Design notes on a minibinder against an unannotated Actinomycetota protein

The target is an unannotated protein from an Actinomycetota bacterium, and the binder is a minibinder of 85 residues.

Target sequence: MLKNSRGSIVNMSSVNGLVSEPFLSVYSASKGAIVMLTRGIALDYAKLGIRCNAICPGWVDTPINHAHAKMLGGLDHVYSTISSFQPIGRPGSSREIAHLVLFLASDESSFMTGSIVSADGGMTAQ

Starting binder, the first reference: SSIIFSIETYFFLGKDDELVPFEVELQFYSPEEPPSEEERREAVEEAIEKLRNSDLGFSEEDLELIRSILRKMASYGPVPNLRLR

Everything below is computed, not measured: the structures are models, and each outcome comes from how a structure prediction model rated the interface, not from an assay.

The first design carried two mutations, F11->R in strand 1 and L19->P in strand 2. In simulations of the complex with the target, this variant bound far less favorably than the reference. F11 had packed on the target's I9. R11 paired its backbone with target S8 and lay against A105 instead, while position 19, only marginally in contact before, lost even that. The binder also shifted, and I7 gave up K31 and I34. A charged arginine probably suits the site beside I9 poorly, but the two mutations were not separated. The reference stayed as it was.

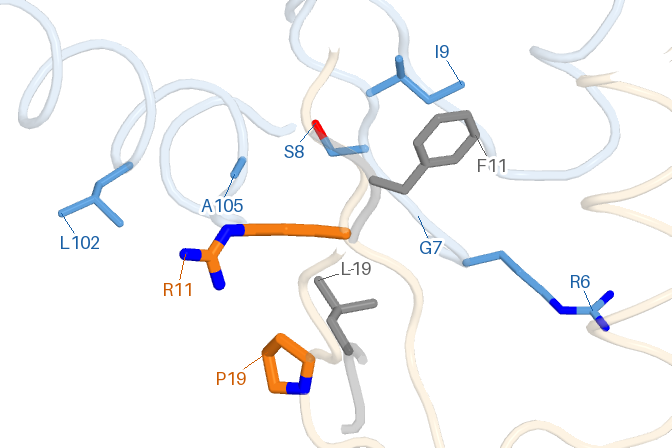
Close-up of F11->R and L19->P, old side chains gray, new ones orange, and target residues R6, G7, S8, I9, L102 and A105 blue. Here and below, any dashes link polar atoms that lie close in one sampled model; the description keeps to bonds found in a majority of the models.

The next design changed one residue in the middle of strand 1, Y10->I. The variant was predicted to lose affinity, by a clear but not extreme margin. Y10 had paired its backbone with target V10 and packed its ring on M12. I10 kept the backbone pairing and lost the M12 contact, and L65 in helix 2 no longer packed on target R6. The likely reason is that isoleucine has no aromatic ring to cover M12. The reference was kept.

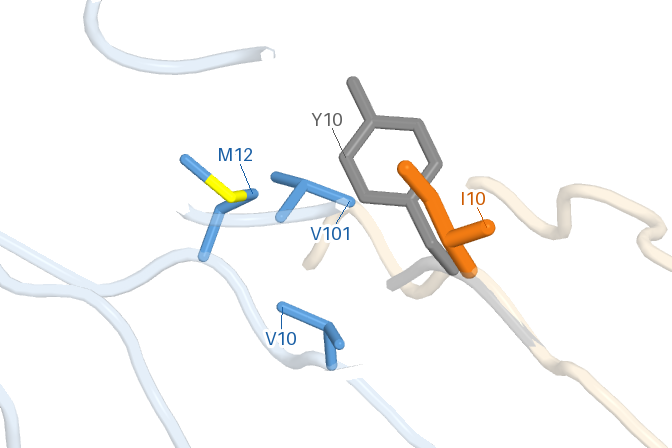
Close-up of Y10->I with target residues V10, M12 and V101.

One position earlier in the same strand, the mutation was T9->H. The interaction made by this variant was predicted to lose much of its strength against the reference. T9 had made a hydrogen bond to target N11. H9 no longer did; its backbone paired with V10 and its side chain packed on M12. Elsewhere F12 lost V101 and G14 lost its backbone pairing with R6, while S68 and K72 gained packing on Y45 and D44. Histidine is much bulkier than threonine, which may be why the strand's contacts were rearranged. The reference did not change.

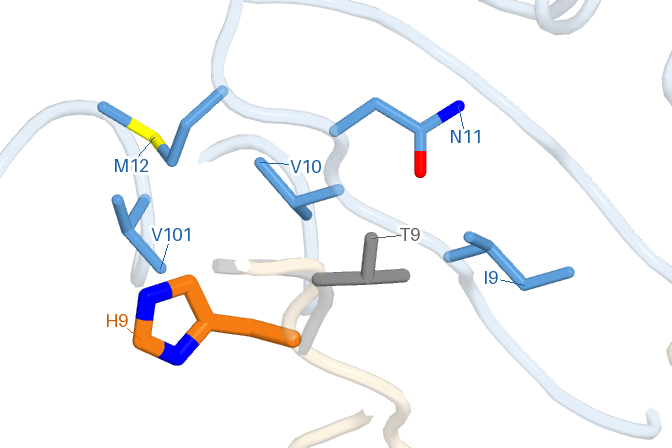
Close-up of T9->H with target residues I9, V10, N11, M12 and V101.

Two strand 1 mutations came together next, F5->N and F12->W. In simulations of the complex with the target, the variant bound about as favorably as the reference. F5 had packed on target S30; N5 formed a hydrogen bond to S30 and packed on Y27. W12 kept the backbone pairing with S8 and the packing on V101 and A105 that F12 had made. Tryptophan is also large and aromatic, which may explain why those contacts survived. One change could still have masked the other. With no predicted gain, the design was not carried forward.

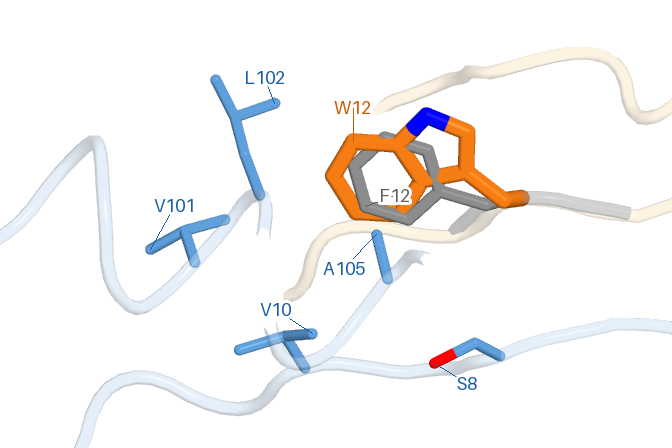
Close-up of F12->W with target residues S8, V10, V101, L102 and A105.

The following design paired T9->N with M73->V, the second in helix 2. The variant was predicted to lose a great deal of affinity. In the reference, T9 was hydrogen-bonded to target N11 and M73 packed on L37. The model could not place the new complex with confidence, so there were no new contacts to compare. Valine is shorter than methionine and may reach L37 less well, but the contacts do not show which mutation did the harm. The reference stayed.

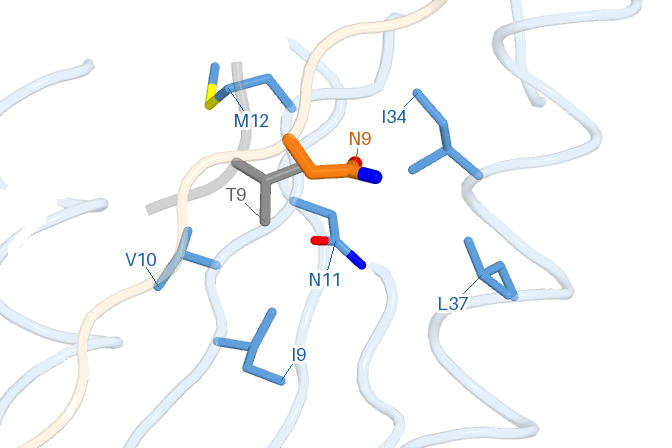
Close-up of T9->N with target residues I9, V10, N11, M12, I34 and L37.

D17->R changed a loop residue at the edge of the interface. The interaction made by this variant was predicted to be far weaker than the reference's. D17 had only a slight contact with target K3, and R17 came without a reliable placement. Swapping a negative charge for a positive one near a lysine should be unfavorable, though so slight a contact hardly accounts for so large a drop. The reference was unchanged.

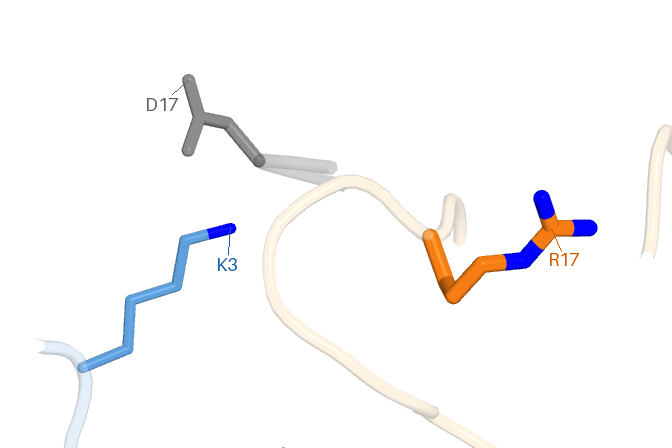
Close-up of D17->R, laid onto the earlier design's pose, with target residue K3.

In helix 2, the mutation was I69->R. In simulations of the complex with the target, the variant bound far less favorably than the reference. I69 had packed on target I9 and Y45, and its backbone had made a hydrogen bond to Y45. With R69 no trustworthy pose emerged. A long, charged side chain is probably a poor substitute for a compact greasy one against I9. The reference was retained.

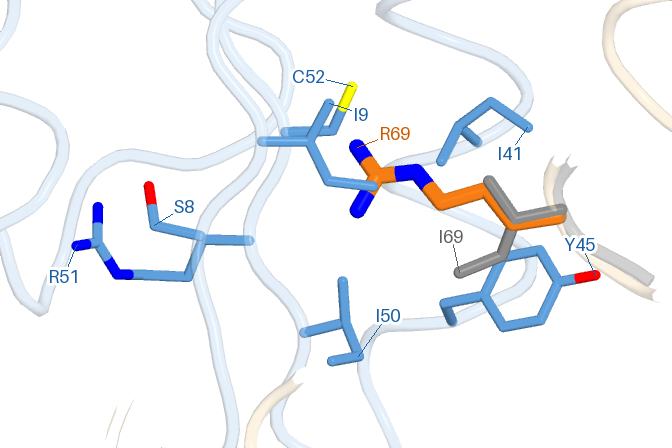
Close-up of I69->R, laid onto the earlier design's pose, with target residues S8, I9, I41, Y45, I50, R51 and C52.

Back in strand 1, I7->L exchanged one greasy residue for another of the same size. The variant was predicted to lose affinity, plainly though not drastically. I7 had packed on target K31 and I34; L7 kept I34 and lost K31. Since the two side chains are equally hydrophobic in broad terms, the difference probably lies in their branching and shape. The reference remained in place.

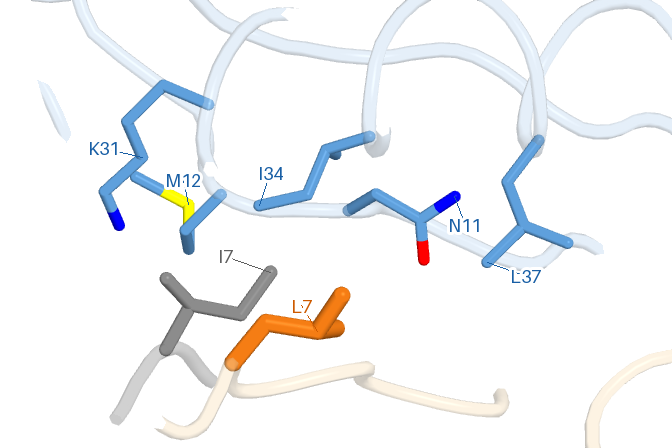
Close-up of I7->L with target residues N11, M12, K31, I34 and L37.

Position 10 was changed again, this time Y10->L. The interaction made by the variant was predicted to lose a large part of its strength against the reference. The tyrosine's packing on target M12 and its backbone pairing with V10 could not be traced in the new model, which had no dependable pose. Like isoleucine, leucine lacks the aromatic ring, and both were predicted to be worse, leucine by more. The reference kept Y10.

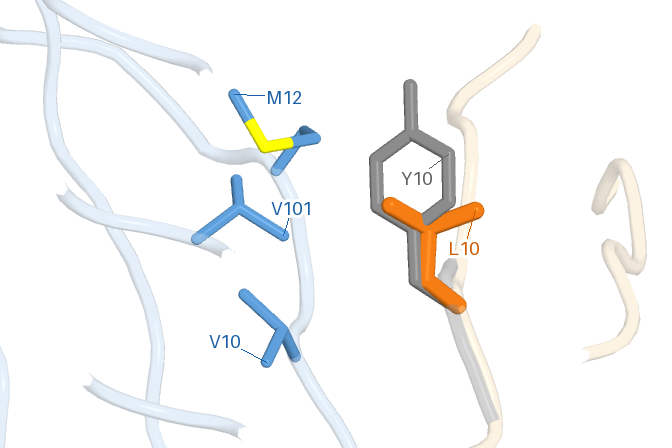
Close-up of Y10->L with target residues V10, M12 and V101.

K72->Y altered a helix 2 residue that faces both a greasy and a charged target residue. In simulations of the complex with the target, this variant bound far less favorably than the reference. K72 had packed on I41 and formed a salt bridge with D44. Y72 could not be placed confidently. Tyrosine is normally uncharged and so cannot replace the salt bridge, a likely part of the loss. The reference stood.

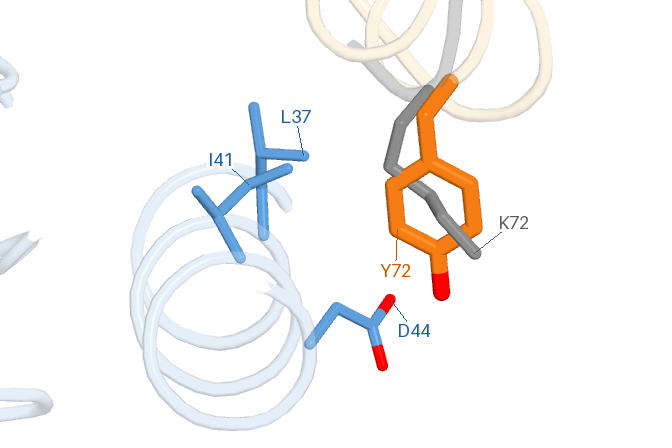
Close-up of K72->Y, laid onto the earlier design's pose, with target residues L37, I41 and D44.

The next design combined D17->E in the loop with F28->R in strand 2. The variant was predicted to lose a great deal of affinity. E17 held no steady contact, where D17 had lightly touched target K3. F28 had packed on I34; R28 made only a glancing contact with S30. I7 also lost K31, while K72 gained packing on D44. Arginine's charge is a poor match for I34, which may explain much of the loss, but the mutations were tested only together. The reference did not move.

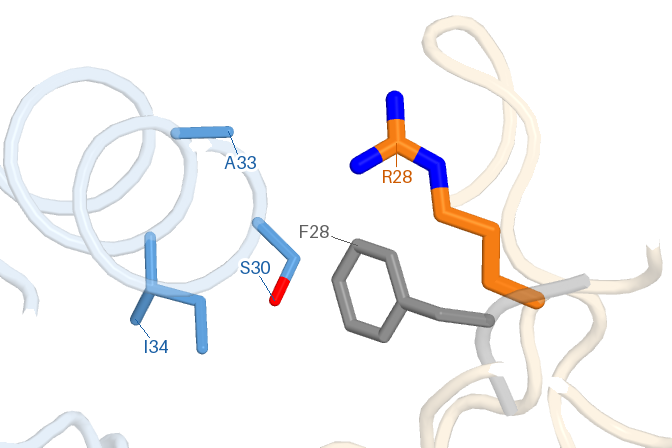
Close-up of F28->R with target residues S30, A33 and I34.

Two neighbors in strand 1 changed at once, E8->R and T9->S. The interaction made by this variant was predicted to gain strength over the reference. R8 kept the backbone pairing with target M12 that E8 had made, and S9 kept the hydrogen bond to N11. The one new contact was Y76 packing on M36, from helix 2. Serine retains threonine's hydroxyl group, which fits the preserved bond, but the contacts do not explain the gain or say which mutation brought it. This design, with R8 and S9, became the new reference.

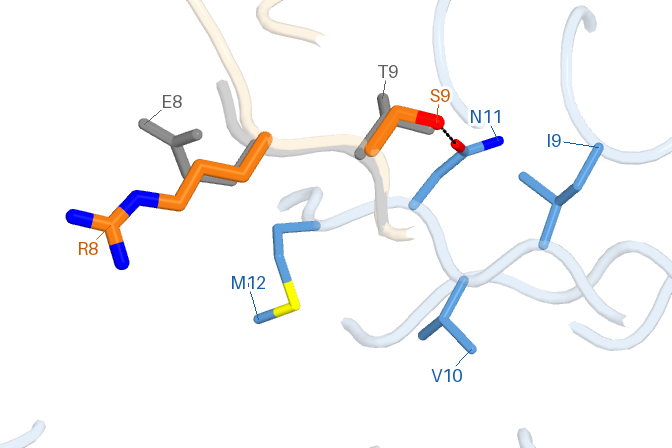
Close-up of E8->R and T9->S with target residues I9, V10, N11 and M12.

On that background came L13->G, at the end of strand 1, with I69->V in helix 2. In simulations of the complex with the target, the variant bound far less favorably than the reference. L13 had lightly touched target R6, G7 and I50; G13 reached only R6. V69 kept its backbone hydrogen bond to Y45 and its packing there, but lost I9. F5 lost K31 and Y76 lost M36, while R8 gained M12. Both mutations remove greasy bulk, a plausible cause that cannot be divided between them. The reference was kept.

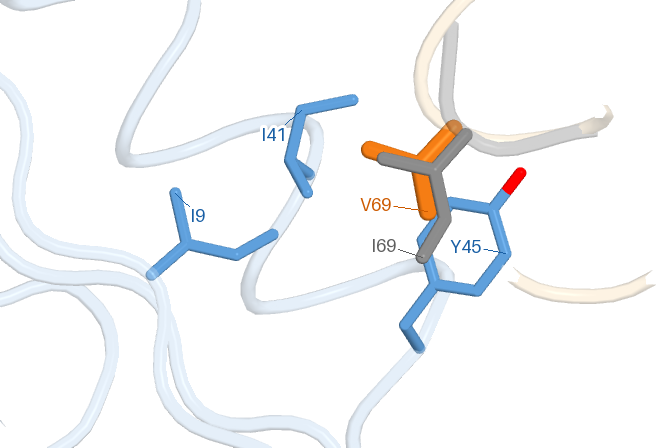
Close-up of I69->V with target residues I9, I41 and Y45.

K72->F returned to the helix 2 lysine. The variant was predicted to lose affinity, by a plain margin. In the reference K72 packed on target I41 and Y45 and held a salt bridge with D44. F72 packed more widely, on L37, G40, I41, D44 and Y45, but the salt bridge was gone. I69 lost its backbone hydrogen bond to Y45, M73 lost I9 and Y76 lost M36. The extra packing apparently did not repay the lost charge pairing. The reference kept its lysine.

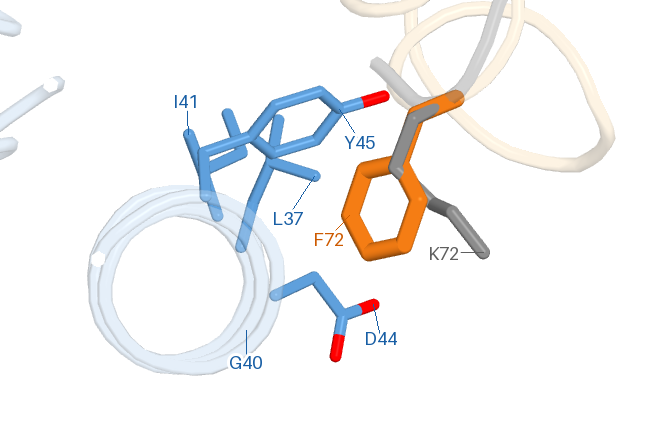
Close-up of K72->F with target residues L37, G40, I41, D44 and Y45.

F11->Y and K72->G were then tried together. The interaction made by this variant was predicted to be much weaker than the reference's. F11 had packed on target I9, and K72 had held I41, Y45 and D44; the new model gave no pose firm enough to compare. Glycine has no side chain with which to form the salt bridge to D44, which probably contributed. What the added hydroxyl of Y11 did remains unknown. The reference was unchanged.

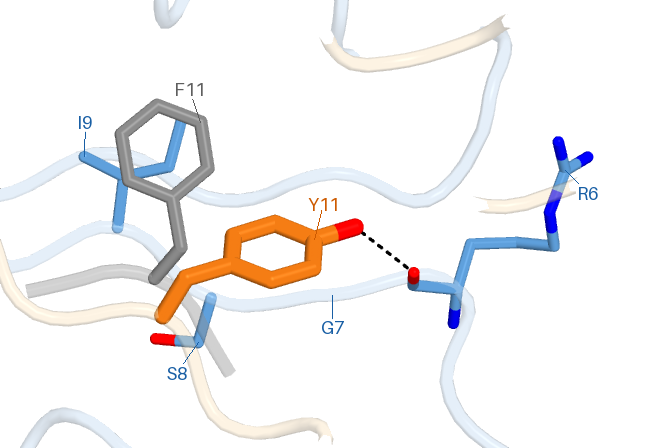
Close-up of F11->Y with target residues R6, G7, S8 and I9.

Another pair followed, F11->K in strand 1 and F28->L in strand 2. In simulations of the complex with the target, the variant bound far less favorably than the reference. The two phenylalanines had packed on target I9 and I34 respectively, and neither replacement could be placed reliably. Lysine brings a charge to the site facing I9, a likely handicap, but the share due to L28 is unresolved. The reference stayed.

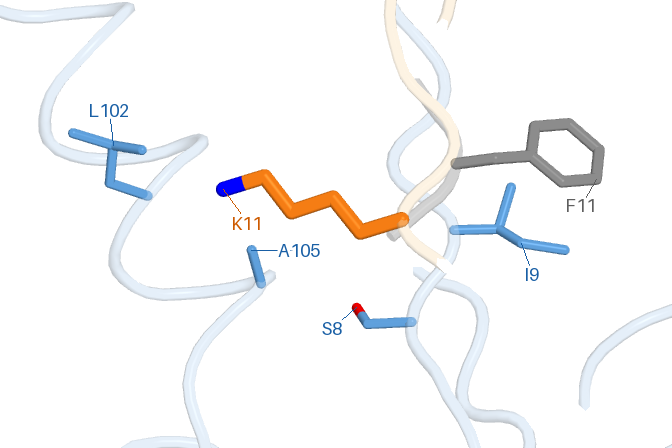
Close-up of F11->K, laid onto the earlier design's pose, with target residues S8, I9, L102 and A105.

G14->R gave a side chain to the last pairing residue of strand 1. The variant was predicted to gain affinity, by a clear margin. R14 kept G14's backbone pairing with target R6, packed on R6, and added a salt bridge with D107. F5 gained V26, A29 and A33, though F5 and I7 both lost K31 and Y10 lost V101. The new pairing of opposite charges is the simplest explanation. This design became the reference, now carrying R8, S9 and R14.

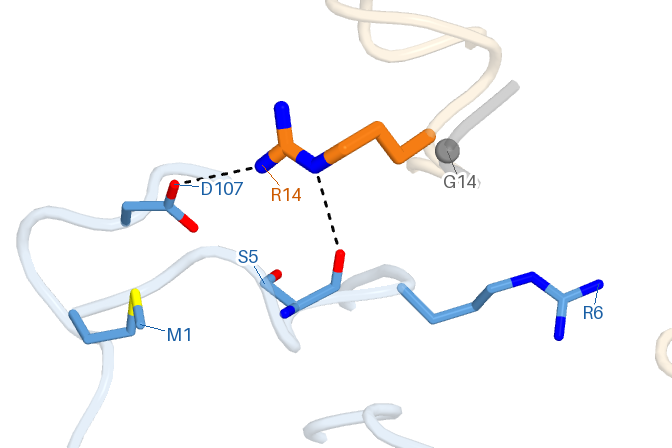
Close-up of G14->R with target residues M1, S5, R6 and D107.

S6->V, near the start of strand 1, was tested on that background. The interaction made by this variant was predicted to keep the strength of the reference. S6 had paired its backbone with target S14, made another backbone hydrogen bond to S14, and added one from its side chain. V6 kept both backbone interactions and lost the third, as expected for a side chain without a polar group. R14 gained a hydrogen bond to S5. Without a predicted improvement, the mutation was not adopted.

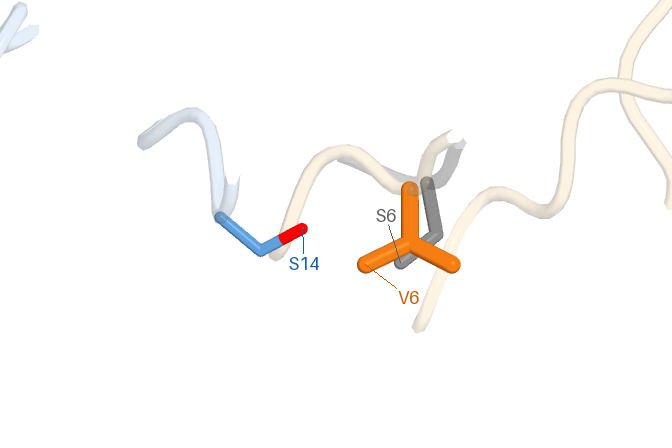
Close-up of S6->V with target residue S14.

The overall best was therefore the design with E8->R, T9->S and G14->R, predicted to bind far better than the starting binder.

Best binder sequence: SSIIFSIRSYFFLRKDDELVPFEVELQFYSPEEPPSEEERREAVEEAIEKLRNSDLGFSEEDLELIRSILRKMASYGPVPNLRLR

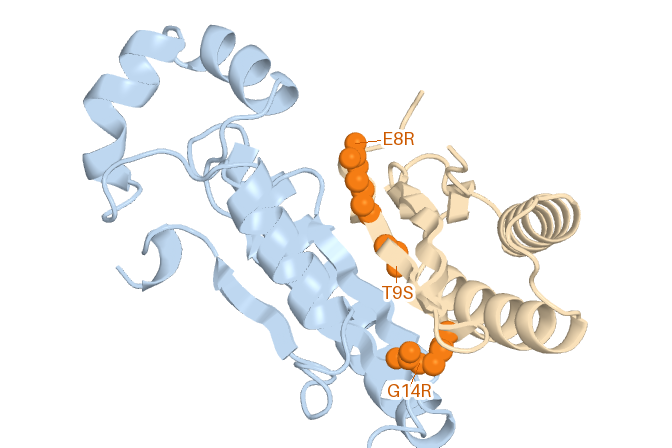
The whole final complex, target pale blue and binder pale orange, with the side chains that differ from the start as orange spheres.

For this target, the predictions favor a binder whose strand 1 pairs along the target's R6 to S14 stretch, with helix 2 covering I9, L37, I41 and Y45. In the strand, position 10 calls for tyrosine over isoleucine or leucine, and position 7 for isoleucine over leucine. Position 9 favors a small hydroxyl residue that can reach N11: serine was in the best design, histidine did badly, and asparagine did badly in a pair. Phenylalanine is the safest choice at 11, although every alternative there was tested alongside another mutation. Positions 5 and 12 seem more tolerant, since asparagine and tryptophan together cost nothing, and position 6 accepted serine or valine. Arginine at 14 is favored, with D107 as its partner; arginine at 8 came only with S9, so its own value is uncertain.

In helix 2, position 72 wants a lysine that can both pack on I41 and pair with D44, as neither aromatic replacement made up for it. Position 69 wants a greasy side chain, with isoleucine the best supported. Methionine at 73 and phenylalanine at 28 are sensible to keep, though their replacements were never tested alone. The main things to avoid are charge against the greasy patch around I9, loss of the D44 salt bridge, and a positive charge at loop position 17, near K3.